Scientist: The site on Barrier-to-autointegration factor A is mostly helical, with charged side chains set among small hydrophobic ones, a proline and a phenylalanine. How does an antibody Fv cover the nonpolar surface while accommodating the charges?

The target sequence is: MSSTSQKHRDFVAEPMGEKSVQCLAGIGEALGHRLEEKGFDKAYVVLGQFLVLKKDEELFKEWLKDICSANAKQSRDCYGCLKEWCDAFL

The starting Fv is: VH: QVQLQQSGPRLVRPSQTLSLTCAISGDSISKSGAWWSWIRQSPSRGLEWLGRTYVSSMIYNYYAVSVKSRITVNPDTSRNQFTLQLNSVTPEDTALYYCARSGGEGLSPLAFYYWGQGTLVTVSS VL: QSALTQPASVSGSPGQSITISCTGTSSDVEDVYGVSWYQQHPDKAPKVLLYDDSKRASGVSSRFSGSKSGNTASLTISGLQAEDQADYHCSSFLRGQRFVFGGGTKLTVL

Structure prediction before any mutation:
């Protein structure tokens, strides 16, 4: 049975445009603020990093842990959200 | 207030191309977050989503598998409208055709909030 | 064949509650994206009632409520009224940027 979050569903349903980093699944207020402090204030900036890492799941999750202290669930949710978005729009 | 006004012929011969137009008033076809769809309805198949378009710096089009080889949805930003072309029609394409919008202004892109008035198209010799 | 299954018809009396189901089939219609519900009166376009399983569209009466359990979404209409007599459709958004609709349910108010 699927339990994909509402944030995930909303994010992958359309081009991301100028959406905040907090629109990404797994990225709440705390993680969003840490990412913003490092210059990752828009979802497309995080997408940029995801693409530089060639969409590699383990490299991206490790980077997210390093940059904003994401836990395993948060990292998995954010990765899945970006991967599905890319499959639809890139 | 967003309104969708449909136009186009109501009788089409088998093997020809069905063409319908949906004119948009009250908002722009390039409205951020807004998707523009064609949906048809018949007694045998009920409601059937055919395809949609999203207009930004790029144009994104997605089509139902059942019609993918025959369908084109074309946005026209200068006229603020979008068209349906369905090639090589058969009597099974006889249906009530709707245009519809999902998303925009914070509305969910996954639900159709605005609908045209419907156009009954008969495919017959 | 529809990937979302609805009963062909349901009926109820004024004042009662009724429930209309919408069940996804397996594999190709794994519902990861929520269900929307539409009301359609004769000769009218569908009107959105609910989206994202249970959220009411603007202006929709609280008599309409939705839920989802497993692969089955449900629309419940409480305090049934004569004007609720209509066709009801469910839809879901699928991977690959596609939509599917259920076959529709005709509600008769007796």
């Amino acid at each position: 049975m699927s339990s994909t979050s509402q944030k995930h569903r909303d994010f992958v349903a359309e081009p991301m445009g100028e959406k905040s980093v907090q629109c990404l699944a797994g990225i709440g207020e705390a993680l969003g603020h840490r990412l913003e402090e490092k210059g990752f204030d828009k979802a497309y900036v995080v997408l940029g990093q995801f693409l530089v890492l060639k969409k590699d799941e383990e490299l991206f999750k490790e980077w997210l842990k390093d940059i904003c202290s994401a836990n395993a669930k948060q990292s998995r949710d954010c990765y899945g959200c970006l991967k599905e978005w890319c499959d639809a729009f890139l | 207030q967003v309104q969708l006004q449909q136009s186009g012929p109501r009788l089409v011969r088998p093997s020809q191309t069905l063409s319908l137009t949906c004119a948009i008033s009250g908002d722009s076809i390039s409205k951020s977050g807004a998707w523009w769809s064609w949906i048809r309805q018949s007694p045998s198949r009920g409601l059937e989503w055919l395809g949609r378009t999203y207009v930004s710096s790029m144009i994104y089009n997605y089509y139902a598998v059942s019609v993918k080889s025959r369908i084109t949805v074309n946005p026209d930003t200068s006229r603020n409208q979008f068209t349906l072309q369905l090639n090589s029609v058969t009597p099974e394409d006889t249906a009530l055709y709707y245009c519809a919008r999902s998303g925009g202004e914070g509305l969910s892109p996954l639900a159709f909030y605005y609908w045209g008035q419907g156009t009954l198209v008969t495919v017959s010799s | 064949q529809s990937a979302l299954t609805q009963p062909a018809s349901v009926s109820g009396s004024p004042g009662q509650s009724i429930t209309i189901s919408c069940t996804g089939t397996s594999s190709d219609v794994e519902d990861v994206y929520g269900v929307s519900w539409y009301q359609q009166h004769p000769d009218k376009a569908p009107k959105v009632l609910l989206y994202d399983d249970s959220k009411r569209a603007s202006g929709v009466s609280s008599r309409f409520s939705g839920s989802k359990s497993g692969n089955t979404a449900s629309l419940t209409i409480s305090g049934l009224q004569a004007e609720d007599q209509a066709d009801y459709h469910c839809s879901s958004f699928l991977r690959g940027q596609r939509f599917v609709f259920g076959g529709g349910t005709k509600l008769t108010v007796l």

Colleague: Every structure and every effect on binding here is predicted by a computational model, not measured. Numbering runs sequentially along each chain, without an antibody scheme. Binder residues are marked VH or VL, and each variant is made from, and compared with, the best design so far, the incumbent.

Scientist: What does VL F93->L do in CDR-L3?

Colleague: The starting design has no reliable pose, so I can't say what the phenylalanine touches. The variant ranks worse. Its placement is uncertain too, leaving no contacts to explain the drop.

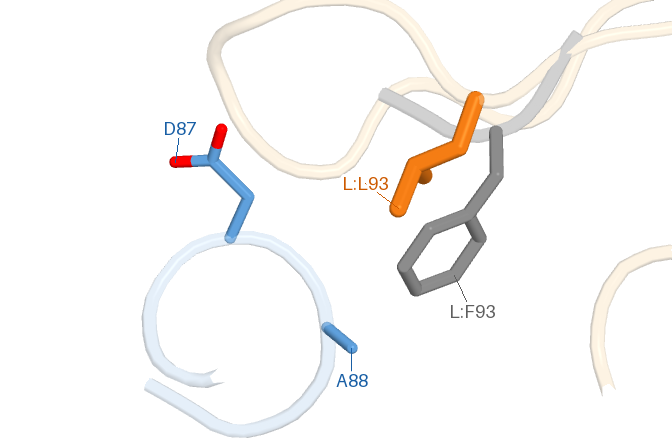
VL F93->L near target D87 and A88, with the old binder laid onto the new pose, the old side chain gray, the new one orange and target residues blue. Throughout, dashed lines are the polar contacts of just the one model drawn; the discussion ignores those that don't recur across predictions.

Scientist: And VH Y54->W, in CDR-H2?

Colleague: The tyrosine's partners are likewise unknown. The predicted effect is strongly positive, and this becomes the incumbent. A defined pose appears, with the tryptophan against target E14 and P15. Its broader ring probably covers the proline and the nonpolar stem of the glutamate more fully.

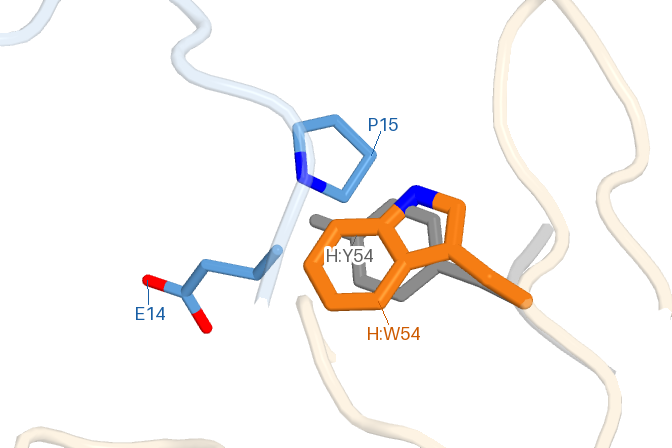
VH Y54->W beside target E14 and P15.

Scientist: What about VH W54->Y + VH G106->S?

Colleague: The tryptophan rests on target E14 and P15, while the CDR-H3 glycine has no consistent partner. This ranks far worse, and the pose becomes uncertain. Undoing the tryptophan is the likely cause, though the serine's share can't be separated.

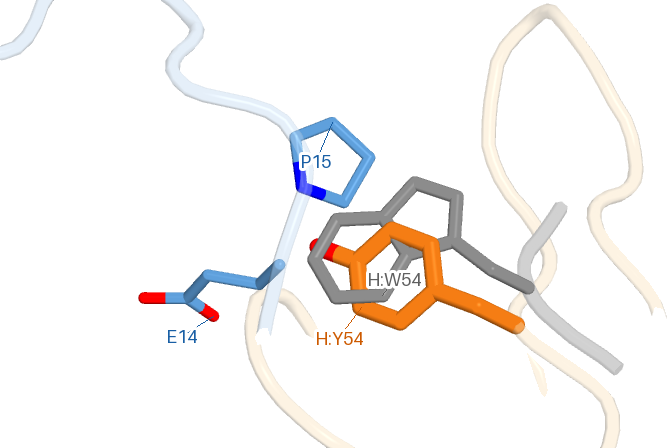
VH W54->Y with target E14 and P15.

Scientist: How does VL V32->Y + VL K55->L fare?

Colleague: The CDR-L1 valine makes no lasting contact, and the CDR-L2 lysine grazes target Q6. The pair ranks better, and both are carried forward. The tyrosine just reaches target S2 and R9, and the leucine has no regular partner. VL E30 now lies against target S3 and hydrogen-bonds to it, while VL Y33 leaves target T4 and VL R95 loses its packing and salt bridge with target E84. The benefit may be indirect, and neither substitution can take sole credit.

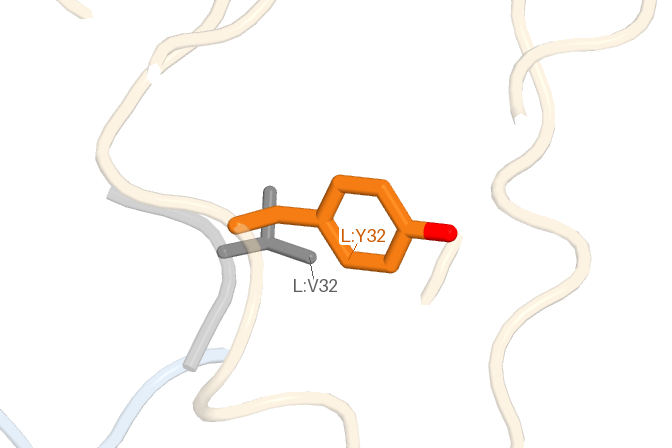
VL V32->Y, with no target residue near enough to be drawn.

Scientist: In CDR-H3, what comes of VH P109->N?

Colleague: The proline sits against target A13 and E14. The ranking hardly moves, so it stays. Asparagine keeps the contact with target A13 and hydrogen-bonds to E14, and VL R95 regains its salt bridge. However, VH W35 comes off target E14, VH R52 loses a hydrogen bond to the target A13 backbone, and VL D52 stops packing against target Q6. The gains and losses plausibly cancel.

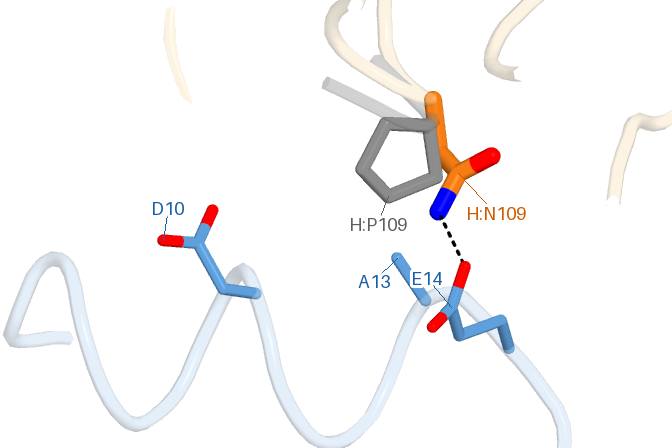
VH P109->N among target D10, A13 and E14.

Scientist: And VL V29->I, in CDR-L1?

Colleague: The valine brushes target M1 and S2. The predicted effect is neutral, and the incumbent stands. Isoleucine finds no stable contact, which suggests a peripheral position, although a salt bridge appears between VL D52 and target R9.

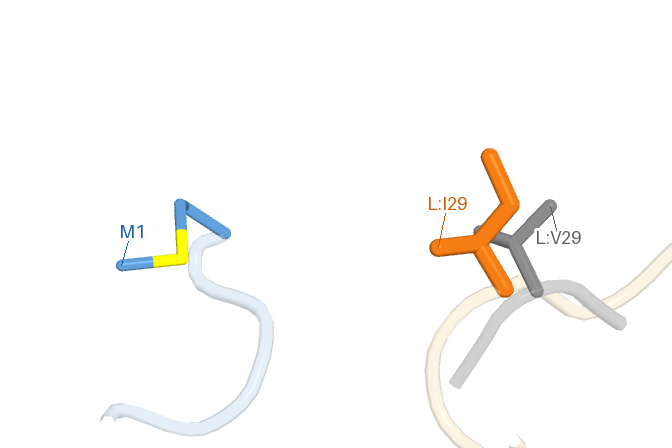
VL V29->I near target M1.

Scientist: What happens with VH Y60->G + VH S108->R?

Colleague: The CDR-H2 tyrosine lies across target P15 and F89, and the CDR-H3 serine skims target D10. The predicted effect is strongly negative. Arginine forms a salt bridge with that aspartate, where VH P109 now also packs. Glycine makes no sustained contact, and VH I59 takes over on target P15 and F89. I suspect it is a poor replacement for the ring, but the arginine could also be costly.

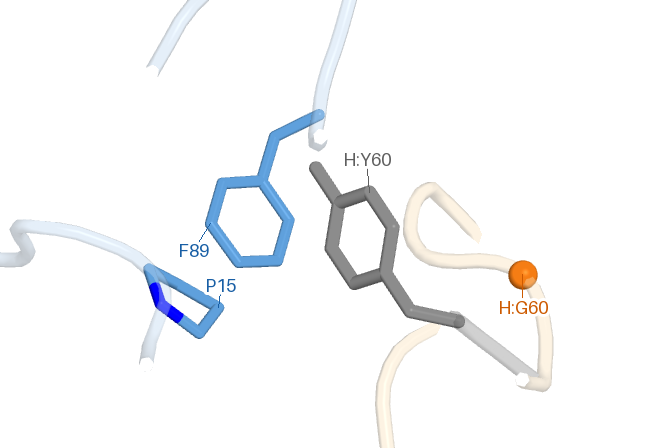
VH Y60->G beside target P15 and F89.

Scientist: What does VL V29->G do?

Colleague: It removes the side chain that lightly meets target M1 and S2. The variant ranks about level and isn't kept. Glycine has no steady partner, VL E30 lets go of target S3, and VL R95 pairs with target E84 again. Since larger and smaller residues both pass, size seems to matter little here.

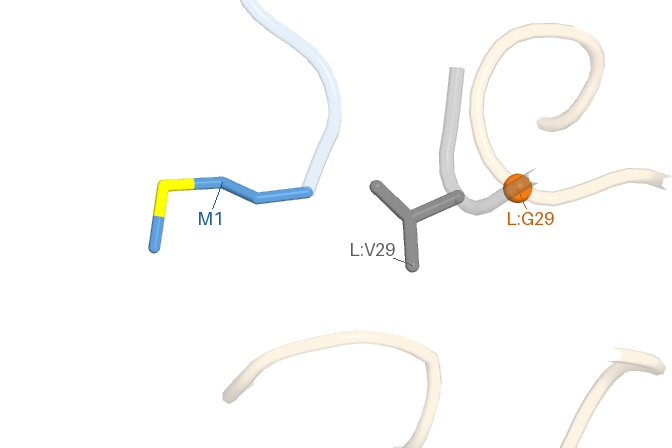
VL V29->G near target M1.

Scientist: How about VH Y60->G + VL R95->P?

Colleague: The tyrosine covers target P15 and F89, while the CDR-L3 arginine only just reaches target E84. This ranks far worse, with no dependable pose. Losing the ring may uncover the hydrophobic patch, and proline may distort CDR-L3, but the two effects are confounded.

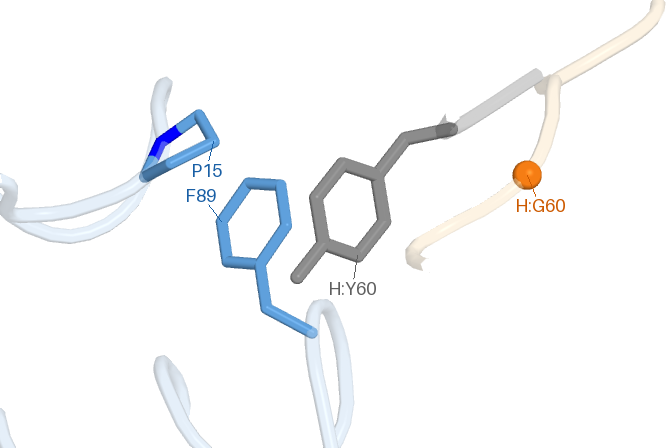
VH Y60->G by target P15 and F89, with the variant laid onto the earlier design's pose.

Scientist: And VH Y60->D + VL D52->R?

Colleague: The tyrosine has those same partners. The CDR-L2 aspartate packs against target Q6 and hydrogen-bonds to it, but sits near the like charge of target D10. The predicted effect is sharply negative, and the Fv can't be placed with confidence. Arginine could in principle relieve that repulsion. Any such gain is perhaps outweighed by its bulk, or by putting an aspartate against target P15 and F89.

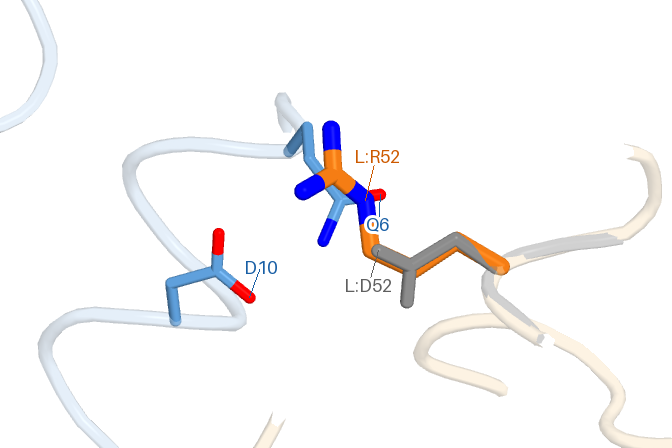
VL D52->R by target Q6 and D10, with the variant laid onto the earlier design's pose.

Scientist: What about combining VL V29->I + VL F93->L?

Colleague: In the incumbent, the valine grazes target M1 and S2, and the phenylalanine rests on target A13. Together they rank worse. Isoleucine packs against target M1, leucine still meets target A13, and VL D52 bridges to target R9. But VH R52 loses its hydrogen bond to the target A13 backbone, and VL E30 its packing against target S3. Leucine is the likelier cause, since alone it hurts the starting design, whereas isoleucine alone is neutral. It may fill the space less well than a ring.

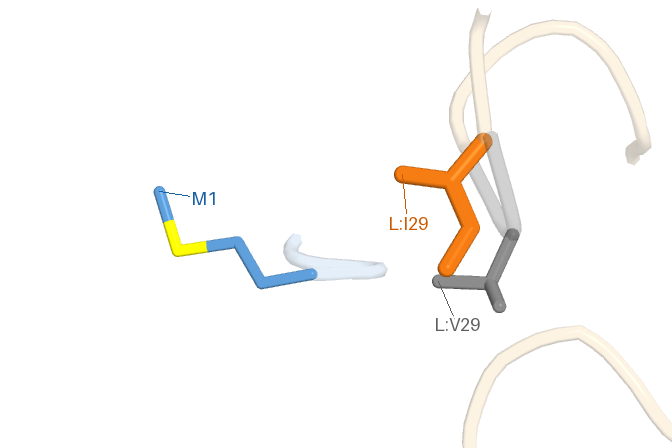
VL V29->I beside target M1.

Scientist: What does VL Q97->P do in CDR-L3?

Colleague: The glutamine hydrogen-bonds to the backbone of target V12 and leans on target A88. The variant ranks far worse and has no trustworthy pose. Proline can't donate a hydrogen bond and restricts the loop's backbone, and either could explain the result.

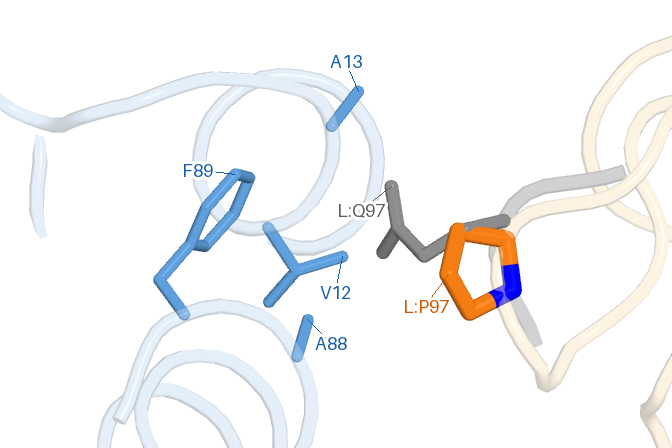
VL Q97->P amid target V12, A13, A88 and F89.

Scientist: And VL R95->Y, in the same loop?

Colleague: The arginine has marginal contact with target E84. There is essentially no predicted effect, so it remains. Tyrosine packs against target E84 and hydrogen-bonds to target D87. VH L110 and VL D52 engage target R9, and VL Q97 reaches target F89. In exchange, VL E30 leaves target S3, and VL D52 loses its hydrogen bond to target Q6. The interface seems to be rearranged without a net gain.

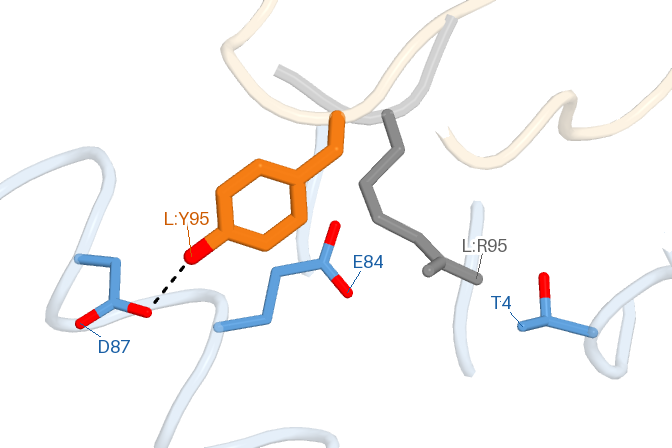
VL R95->Y with target T4, E84 and D87.

Scientist: How does VH W54->Y + VL R95->S compare?

Colleague: The tryptophan covers target E14 and P15, and the arginine skims target E84. The predicted effect is heavily negative, leaving no credible pose. I suspect the smaller ring, given the earlier results at VH 54, though the serine isn't tested alone.

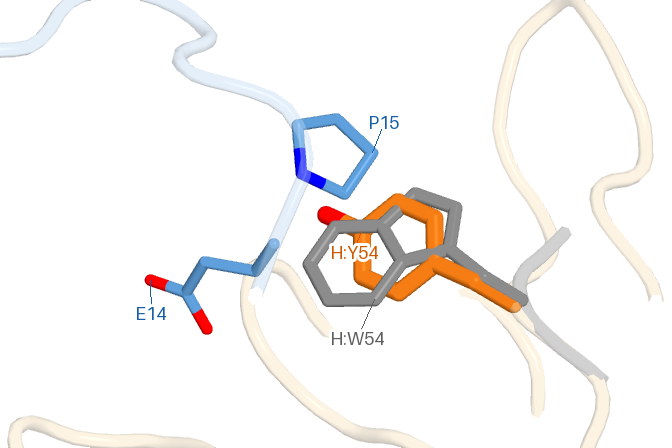
VH W54->Y by target E14 and P15, with the variant laid onto the earlier design's pose.

Scientist: What about VH L110->M, in CDR-H3?

Colleague: The leucine makes only glancing contact with target Q6, R9, D10 and A13. This variant ranks better and becomes the incumbent. Methionine settles against target R9, D10 and A13, although VL E30 loses its hydrogen bond to target S3. A longer, unbranched side chain probably follows the helix surface more closely.

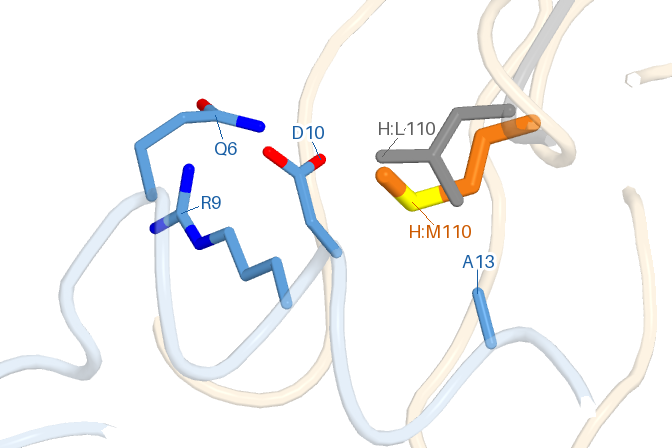
VH L110->M alongside target Q6, R9, D10 and A13.

Scientist: And VH W54->Y by itself?

Colleague: The tryptophan still lies on target E14 and P15. Replacing it ranks far worse. Tyrosine keeps target P15 but loses E14, and VH P109 also comes off that glutamate. With the substitution isolated, the likely lesson is that an aromatic ring here must be broad enough to span both residues.

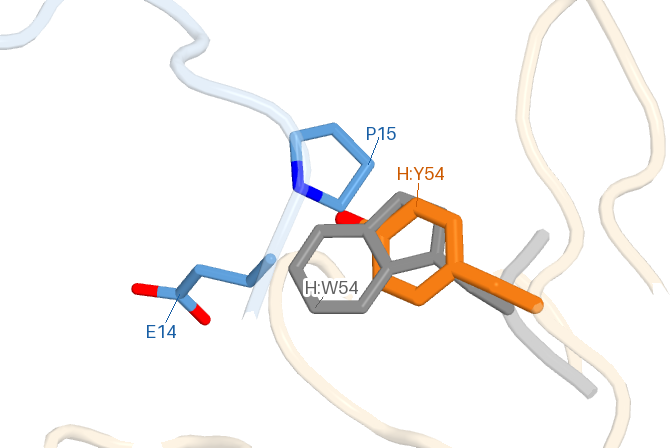
VH W54->Y beside target E14 and P15.

Scientist: What comes of VL G34->L, in CDR-L1?

Colleague: The glycine is just within reach of target R9. The predicted effect is large and negative. Leucine packs against target Q6 and R9, but neighbouring VL Y33 loses target V12. The added bulk probably pushes that tyrosine out of place, at a cost the new contacts don't repay.

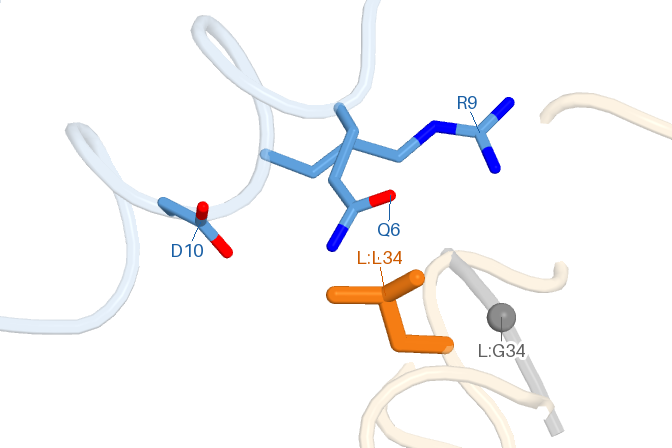
VL G34->L near target Q6, R9 and D10.

Scientist: And VH Y60->F?

Colleague: The tyrosine sits over target P15 and F89. The ranking is about unchanged, and the incumbent stays. Phenylalanine keeps the same partners, suggesting that the ring does the work and the hydroxyl is dispensable.

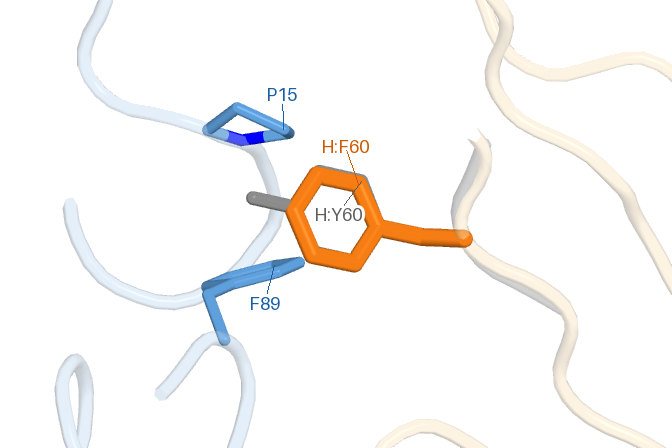
VH Y60->F with target P15 and F89.

Scientist: Which design ranks best overall?

Colleague: The one carrying VH Y54->W + VH L110->M + VL V32->Y + VL K55->L. It ranks far better than the start, and its interface is confidently predicted.

Its sequence is: VH: QVQLQQSGPRLVRPSQTLSLTCAISGDSISKSGAWWSWIRQSPSRGLEWLGRTWVSSMIYNYYAVSVKSRITVNPDTSRNQFTLQLNSVTPEDTALYYCARSGGEGLSPMAFYYWGQGTLVTVSS VL: QSALTQPASVSGSPGQSITISCTGTSSDVEDYYGVSWYQQHPDKAPKVLLYDDSLRASGVSSRFSGSKSGNTASLTISGLQAEDQADYHCSSFLRGQRFVFGGGTKLTVL

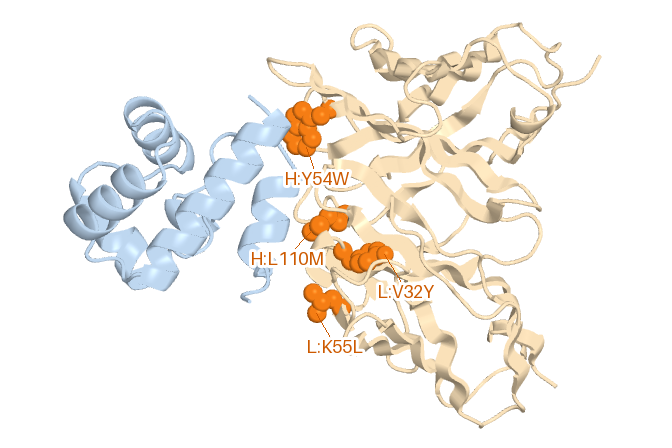
The whole final complex, with the target pale blue, the binder pale orange and side chains that differ from the start as orange spheres.

Scientist: So what does this target want from a binder?

Colleague: The predictions favor aromatic cover over target E14, P15 and F89. That means tryptophan at VH 54 and tyrosine or phenylalanine at VH 60, with VH W35 alongside. Along target R9, D10 and A13, they favor flexible methionine over leucine at VH 110, and phenylalanine over leucine at VL 93.

The modelled interface also uses hydrogen bonds to the target backbone, from VH W35 to A13, VH Y62 to A88 and VL Q97 to V12. Among the polar side chains, VL Y33 bonds to target E84 and VL D52 to target Q6. Of these binder residues, only VL Q97 is varied alone. VL Y32 and VL L55 are favored as a pair, while VL 29, VL 95 and VH 109 tolerate the single substitutions tried.

The predictions argue against a smaller ring at VH 54, bulk at VL 34 and proline at VL 97, and probably against removing the ring at VH 60. They favor a new salt bridge or hydrogen bond less reliably than close packing over the target's nonpolar surface.